# Designing a minibinder for the Tir chaperone CesT

The target is the Tir chaperone protein (CesT) from Planctomycetaceae.

Target sequence: MIATIKTALNTQSISELVEEVSTILETGAGCWKVEYEKRVLFLIVDEIHDRVRIMTPILKEEDLDEDDLWEVMEANFDRSLDARYAIGDGVLWSLFLHPLTDLSRNLFLDGLDQVVTLANNFGGSYCSSDIIFGSD

Starting binder sequence: QSPAENFFRIMAGELGLTDEDRQIFEERLAEYEESVEDGEPLSVEEGFRLFHAFRRSPEALEEALEELRRRREERRRQ

Backbone model:
Amino acid sequence: MIATIKTALNTQSISELVEEVSTILETGAGCWKVEYEKRVLFLIVDEIHDRVRIMTPILKEEDLDEDDLWEVMEANFDRSLDARYAIGDGVLWSLFLHPLTDLSRNLFLDGLDQVVTLANNFGGSYCSSDIIFGSD
Amino acid sequence: QSPAENFFRIMAGELGLTDEDRQIFEERLAEYEESVEDGEPLSVEEGFRLFHAFRRSPEALEEALEELRRRREERRRQ
């Protein structure tokens, strides 16, 4: 692969990608609330702390039972790929977390899709992608 | 405005914040960031830890802010 094709992402290039693939609902500097694939997502690029975060809420923690908790923990081991389930502040989330350093355009777009797919498959396959082994 | 402040502003509804609680939390984060001599903004991860404390009580938030200040001071000495 030619090195000049893999330009590192920054806030501006991520902004351009987000605007291209989603509907912007609200924004701040380096932050976006968007509709992507019929789901509300929250994105942040933090250049100072070298972090990219993509998140979408699934349901309130009070609506989870112990079986759900075991299923998401198991899915994080072998079905979530680069995304993951996580509980934070009373909510179950689908989450992608990556340094901005060495984040490629393709991995960022894959992260978007994995977050949405993982969220949509809660209570079902718990997979972040259709091509994961054992995904039925 | 720091990345943490912007991010929490747009996520307020999903975190279950009333407008009043959101304003209180945002004002306290801004006050903290203005008081920090090195000017280092809060990361989103630090913001989540502070928010988690805030949900327990205002006193827990103040304890978390003091612990953050202490840890940052120790890091600078190393």
């Amino acid at each position: 692969m030619i090195a000049t094709i893999k330009t590192a992402l920054n806030t501006q290039s991520i902004s351009e990608l987000v605007e291209e693939v989603s509907t912007i609902l609200e924004t701040g500097a380096g932050c976006w609330k968007v509709e992507y694939e019929k789901r509300v997502l929250f994105l942040i690029v933090d250049e100072i702390h070298d972090r990219v975060r993509i998140m979408t809420p699934i349901l309130k923690e009070e609506d989870l039972d112990e079986d759900d908790l075991w299923e998401v923990m198991e899915a994080n081991f072998d079905r979530s790929l680069d995304a993951r389930y996580a509980i934070g502040d009373g909510v179950l989330w689908s989450l992608f977390l990556h340094p901005l350093t060495d984040l490629s355009r393709n991995l960022f777009l894959d992260g978007l899709d994995q977050v949405v797919t993982l969220a949509n498959n809660f209570g079902g396959s718990y997979c972040s992608s259709d091509i994961i082994f054992g995904s039925d | 405005q720091s990345p943490a402040e912007n991010f929490f502003r747009i996520m307020a509804g999903e975190l279950g914040l009333t407008d009043e609680d959101r304003q209180i939390f945002e004002e306290r984060l801004a006050e903290y960031e203005e008081s920090v001599e090195d000017g280092e903004p809060l990361s989103v991860e630090e913001g989540f830890r502070l928010f988690h404390a805030f949900r327990r009580s205002p006193e827990a938030l103040e304890e978390a802010l003091e612990e953050l200040r202490r840890r940052r001071e120790e890091r600078r000495r190393q």

Every structure and binding outcome here is computed, and none has been measured.

## 1. E14D and A30S

Q: Would the E14D, A30S variant bind more weakly than the starting binder, or more strongly?

A: Probably neither; the prediction is roughly equal. In binder helix 1, Glu14 rests against target Phe42 and Pro57. The shorter Asp14 keeps Phe42 and trades Pro57 for a salt bridge to target Lys33, apparently an even exchange. Binder position 30, in helix 2, has no lasting target contact either way. The starting binder remains the parent sequence.

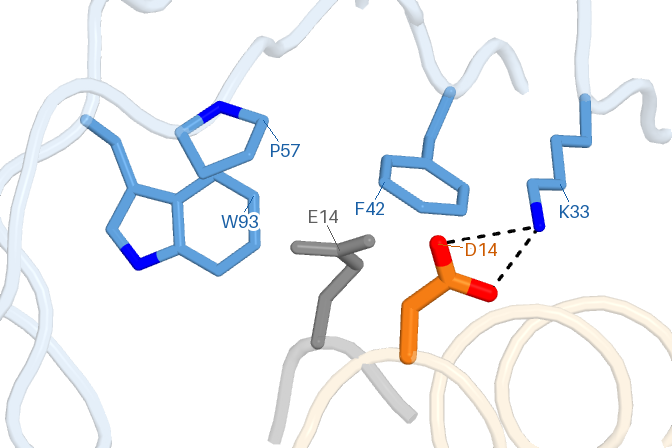
E14D, with the old side chain in gray, the new in orange, and target Lys33, Phe42, Pro57 and Trp93 in blue. These views use one predicted model apiece and draw its polar contacts as dashes; only those that persist from model to model count as bonds in the text.

## 2. L15A and L42N

Q: How do L15A and L42N alter the way the binder recognises the target?

A: Predicted recognition worsens sharply, and no reliable binding pose emerges. Binder Leu15 lies against target Trp93, while loop residue Leu42 only grazes target His49. Losing hydrophobic bulk could hurt either the interface or the binder's own fold. Neither mutation is kept.

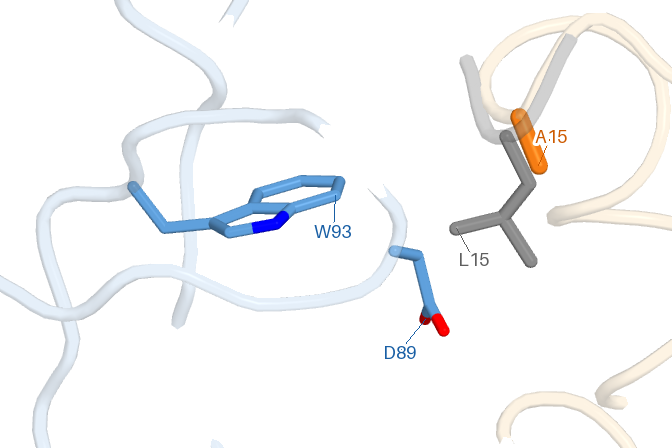
L15A beside target Asp89 and Trp93.

## 3. F7Y and M11Y

Q: Would F7Y and M11Y make the binder bind any differently from the parent sequence?

A: Yes, far more weakly by prediction, with no dependable placement. Binder Phe7 nestles among target Cys31, Phe42, Ile44, Arg53 and Met55, and binder Met11 meets target Phe42 and Trp93. This largely nonpolar patch may have little room for tyrosine hydroxyls. The parent sequence stands.

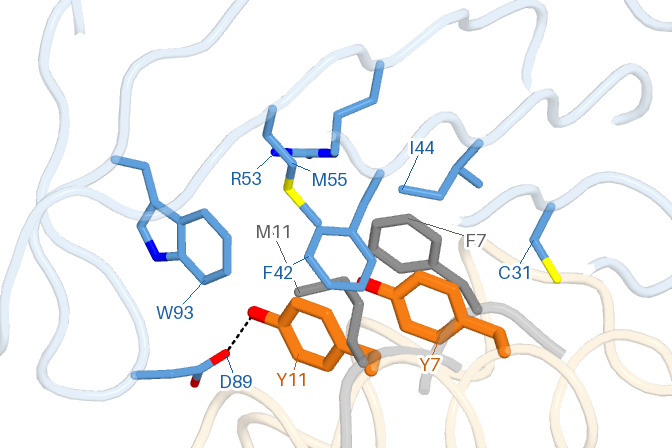
F7Y and M11Y among target Cys31, Phe42, Ile44, Met55 and Trp93.

## 4. R9E, M11A and E14N

Q: Are R9E, M11A and E14N together expected to enhance affinity or reduce it?

A: They are expected to reduce it greatly, leaving the pose uncertain. Binder Arg9, in helix 1, forms a salt bridge with target Glu26, so reversing its charge plausibly brings repulsion. The other mutations shorten side chains that touch target Phe42, and their share of the loss is unknown. The variant is dropped.

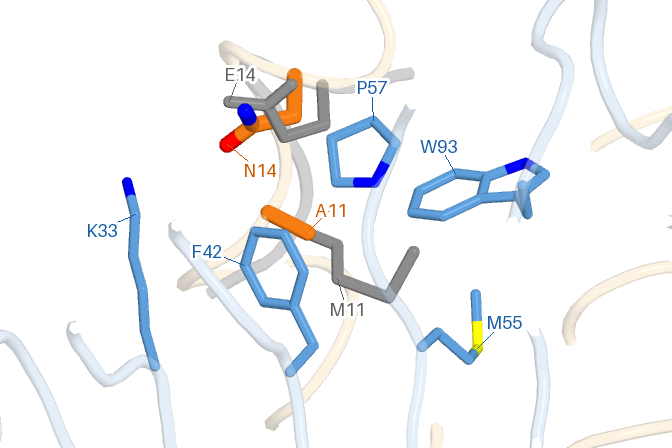
E14N and M11A near target Lys33, Phe42, Pro57 and Trp93.

## 5. F7W

Q: Should we worry that F7W might wreck binding?

A: Yes, binding is predicted to become much worse. Binder Trp7 still reaches target Cys31 and Ile44, but loses the contacts phenylalanine makes with Phe42, Arg53 and Met55. This mutation comes alone, so the loss belongs to it: the larger ring probably cannot seat itself in the same space. Phe7 stays.

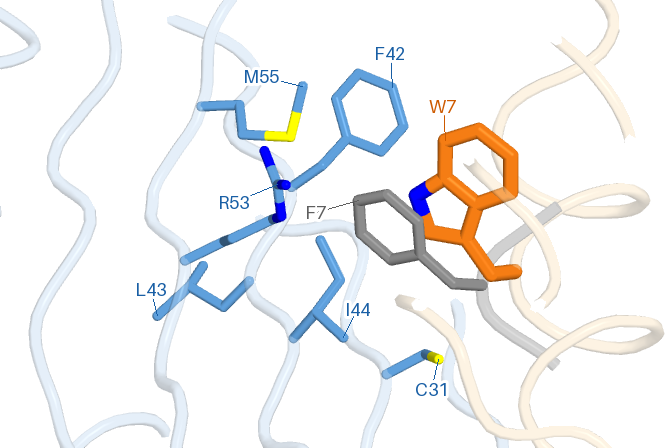
F7W among target Cys31, Phe42, Ile44, Arg53 and Met55.

## 6. N6D and R9F

Q: Briefly, what do N6D and R9F do to binding?

A: They severely impair predicted binding, and no clear pose remains. In the parent's helix 1, Asn6 touches target Cys31 and Arg9 pairs with target Glu26. Adding a negative charge and removing a positive one may be a poor fit near that glutamate. Both are discarded.

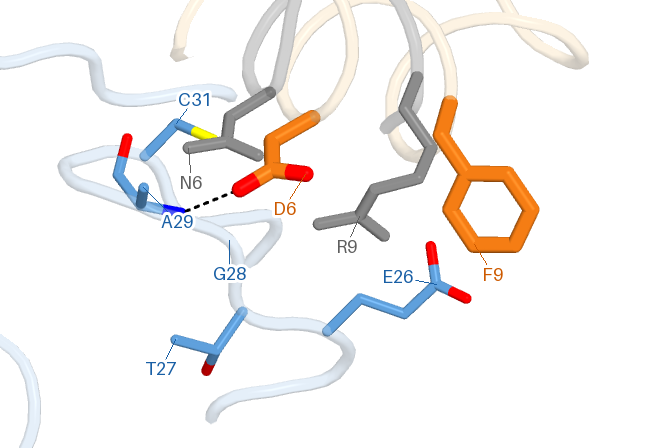
N6D and R9F beside target Glu26, Gly28 and Cys31.

## 7. F51L

Q: Would the F51L variant bind more weakly than the parent sequence, or more strongly?

A: More strongly, the prediction suggests. In binder helix 3, Leu51 lies against target Asp89 just as Phe51 does. Elsewhere, binder Pro3 gains contact with target Ile44 and binder Asn6 with target Gly28, while binder His52 loses its hydrogen bond to Asp89. The smaller side chain may let the whole binder settle differently. F51L enters the parent sequence.

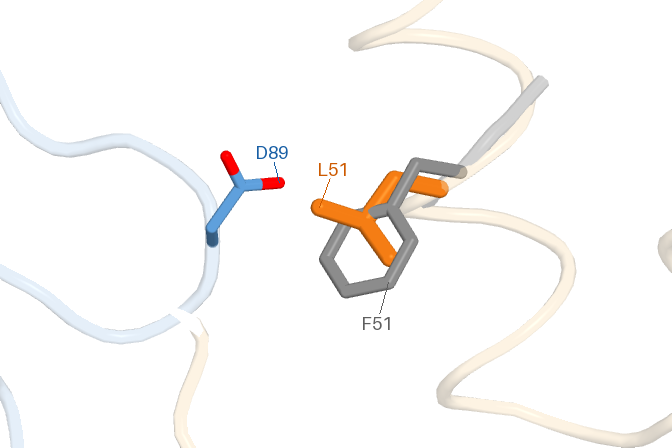
F51L next to target Asp89.

## 8. F7M, R9Y and M11N

Q: How do F7M, R9Y and M11N change recognition of the target?

A: Modelled recognition deteriorates badly, with no trustworthy pose. The binder gives up the Phe7 ring and the salt bridge to target Glu26, and puts polar asparagine where Met11 meets target Phe42 and Trp93. Any of these could contribute, and none is kept.

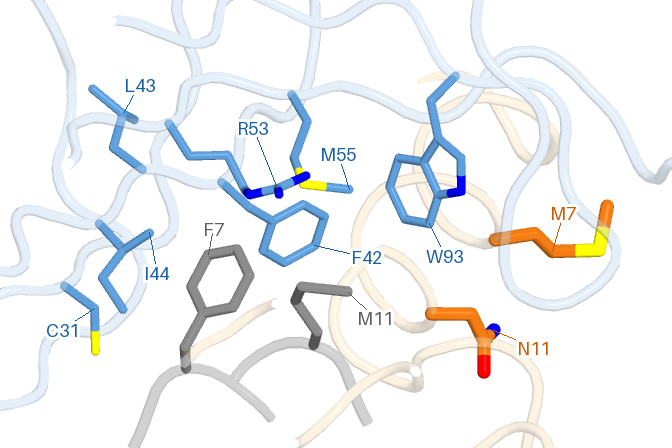
F7M and M11N, laid onto the parent's pose, near target Cys31, Phe42, Ile44, Met55 and Trp93.

## 9. R28T and H52R

Q: Would R28T and H52R make any difference to binding?

A: No, essentially none is predicted. Binder position 28, in helix 2, makes no sustained target contact, and position 52 only brushes target Asp89 as either histidine or arginine. A positive charge near an acid does not guarantee a salt bridge. The parent sequence is unchanged.

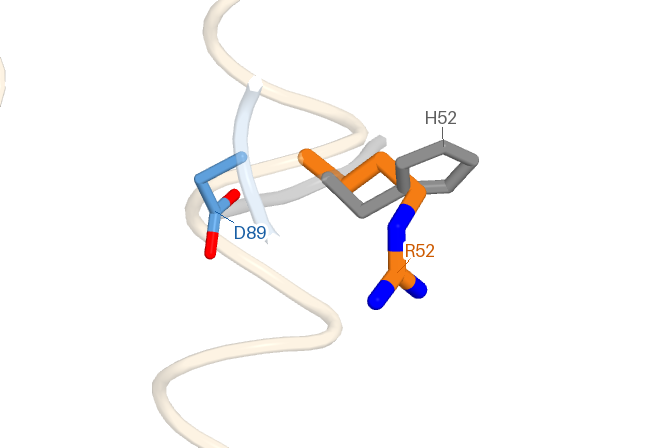
H52R next to target Asp89.

## 10. P3T, E14N and L15I

Q: Should we expect P3T, E14N and L15I to raise affinity or lower it?

A: They are expected to lower it. Near the start of binder helix 1, Thr3 keeps proline's contact with target Ile44, touches Gly30 and hydrogen-bonds to the Ala29 backbone. However, binder Asn14 loses target Pro57, binder Ile15 finds no steady partner, and binder Phe7 loses target Arg53. These losses seem to outweigh the new bond, and the variant is set aside.

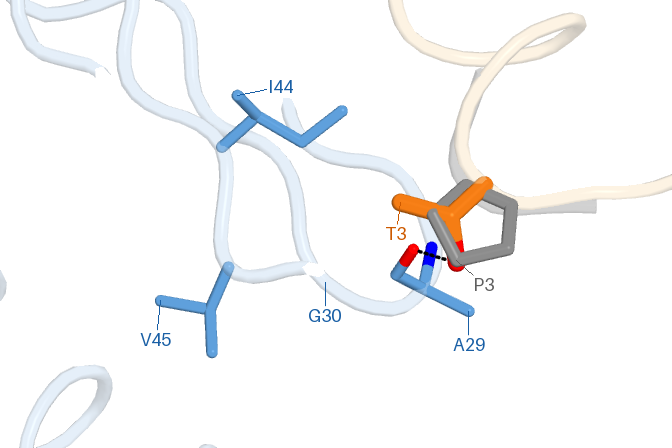
P3T beside target Ala29, Gly30, Ile44 and Val45.

## 11. P3N, E40R and F48L

Q: Should we worry that P3N, E40R and F48L might spoil binding?

A: Yes, binding is predicted to worsen. Binder Asn3 hydrogen-bonds to the target Val45 backbone, and Arg40, in the binder's loop, to target His49. But where Phe48 in helix 3 presses against target Arg53 and Met55, leucine hardly reaches the surface, and binder Phe7 loses target Cys31, Phe42 and Leu43. Again, hydrogen bonds appear not to repay lost packing. The parent sequence stands.

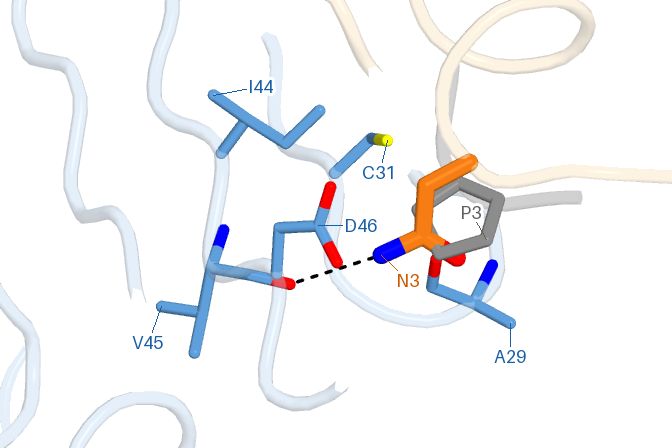
P3N near target Ile44, Val45 and Asp46.

## 12. P3W and S43N

Q: In short, how do P3W and S43N affect binding?

A: They are predicted to impair it greatly, leaving the placement unresolved. Binder Pro3 sits against target Ile44, and loop residue Ser43 against target His49. Larger side chains may crowd these spots, though the two effects cannot be separated. Neither is carried forward.

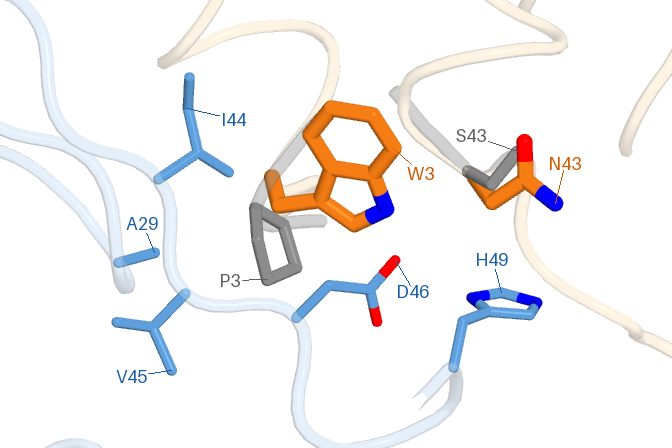
P3W and S43N with target Ile44, Val45, Asp46 and His49.

## 13. M11I and E40I

Q: Would the M11I, E40I variant bind more weakly than the parent sequence, or more strongly?

A: More strongly, according to the prediction. Binder Ile11 keeps target Phe42 and Trp93 and adds Met55, which binder Phe48 gives up. Binder Ile40 skims target Ile48 and His49, where glutamate skims only His49. Binder Leu15 also regains Trp93, and His52 its hydrogen bond to target Asp89. Better nonpolar packing is a plausible cause, but either mutation could be responsible. Both join the parent sequence.

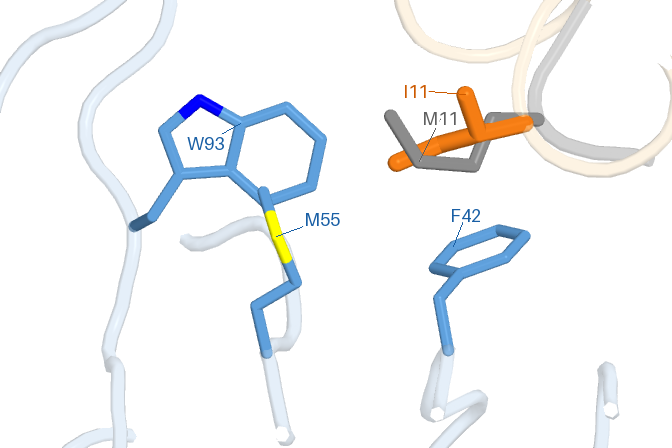
M11I beside target Phe42, Met55 and Trp93.

## 14. F7R, R9H and E14L

Q: What happens to recognition with F7R, R9H and E14L?

A: It becomes far worse in the prediction, with no settled pose. F7R brings a charge to the hydrophobic patch around target Phe42 and Ile44, R9H probably forfeits the Glu26 salt bridge, and E14L removes an acid near target Lys33. The variant is rejected.

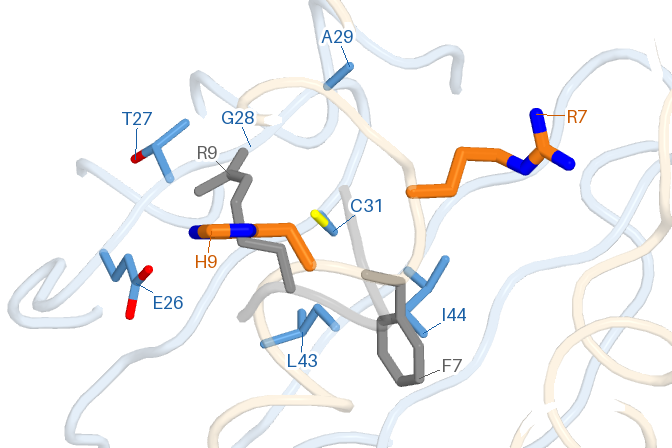
F7R and R9H near target Glu26, Cys31 and Ile44.

## 15. R9E and R55L

Q: Would the R9E, R55L variant bind any differently from the parent sequence?

A: Yes, it is predicted to bind more weakly. Binder Glu9 scarcely meets target Glu26, and Leu55, in helix 3, touches target Asp89 without arginine's charge pairing. Binder Asn6 also loses its hydrogen bond to the target Ala29 backbone. Breaking the salt bridges likely contributes, and both arginines stay.

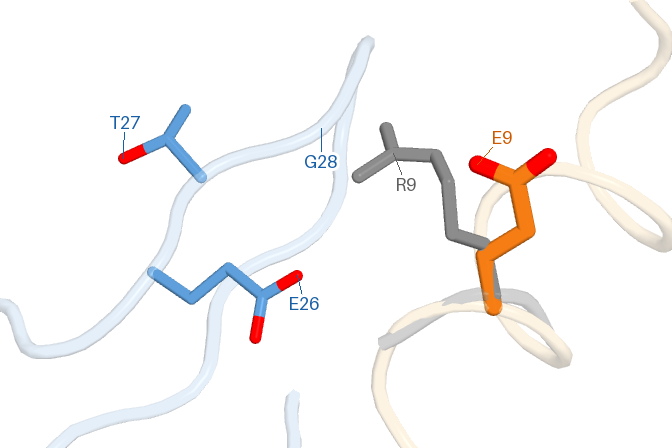
R9E beside target Glu26, Thr27 and Gly28.

## 16. R9T, E14N and L42K

Q: Are R9T, E14N and L42K expected to be affinity-enhancing or affinity-reducing?

A: They are expected to be strongly reducing. Binder Thr9 loses target Glu26, Asn14 exchanges target Pro57 for a hydrogen bond to Lys33, and Lys42 stays marginal beside target His49. Packing also thins at binder Phe7, Ile11 and Pro41, suggesting a wider disturbance. The parent sequence is retained.

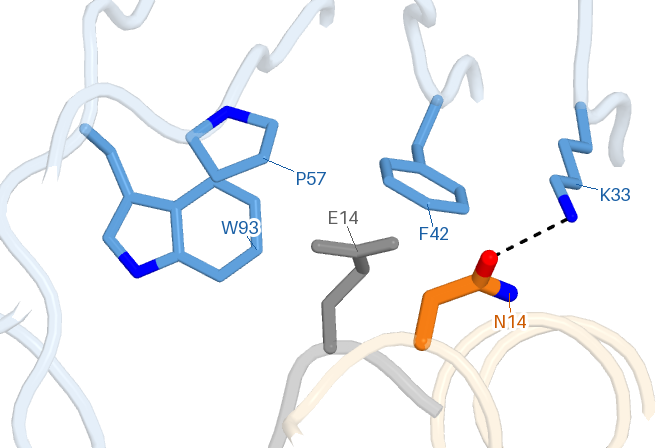
E14N with target Lys33, Phe42, Pro57 and Trp93.

## 17. I10L, I11A and L15I

Q: Briefly, what do I10L, I11A and L15I do to binding?

A: They improve predicted binding. In binder helix 1, Leu10 keeps target Glu26, Thr27 and Cys31 but releases Lys33 and Phe42. Binder Ala11 touches only Phe42, and Ile15 preserves the Trp93 contact. Binder Glu14 gains a salt bridge to target Lys33, perhaps because position 10 makes room, although the contacts do not fully explain the gain. All three mutations are kept.

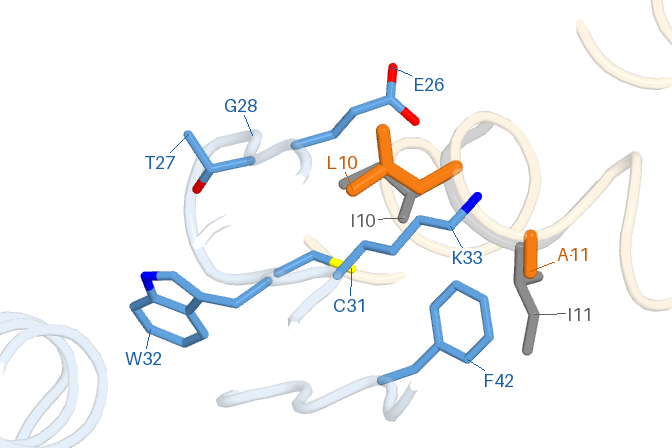
I10L and I11A near target Glu26, Thr27, Cys31, Lys33 and Phe42.

## What this target wants

The best design carries I10L, M11A, L15I, E40I and F51L, and is predicted to bind far better than the start.

Final sequence: QSPAENFFRLAAGEIGLTDEDRQIFEERLAEYEESVEDGIPLSVEEGFRLLHAFRRSPEALEEALEELRRRREERRRQ

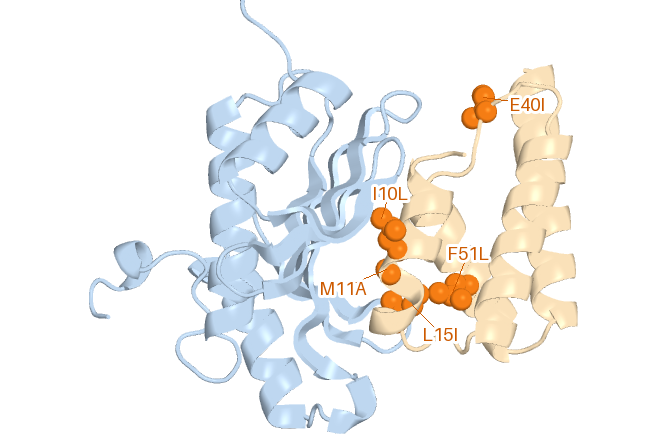
The final complex, with the target pale blue, the binder pale orange and side chains that differ from the start as orange spheres.

The predictions favor phenylalanine at binder position 7, against target Cys31, Phe42, Ile44 and Met55. Around it they favor aliphatic side chains: leucine at 10, isoleucine or alanine at 11, and leucine or isoleucine at 15, facing target Trp93. In helix 3, leucine is preferred to phenylalanine at 51, while Phe48 is retained against target Met55.

They also favor complementary charges, with binder Glu14 paired to target Lys33, binder Arg55 to target Asp89, and the never-mutated binder Glu45 to target Arg53. Binder Pro3 and Arg9 seem worth keeping, since every variant replacing them fares worse, although neither is mutated alone and the Arg9 salt bridge is not among the final design's steady contacts.

The predictions argue most clearly against tryptophan at binder position 7. More tentatively, they disfavor polar residues at 7 or 11, asparagine at 14, acids near target Glu26, and new hydrogen bonds gained at the expense of packing around Phe7.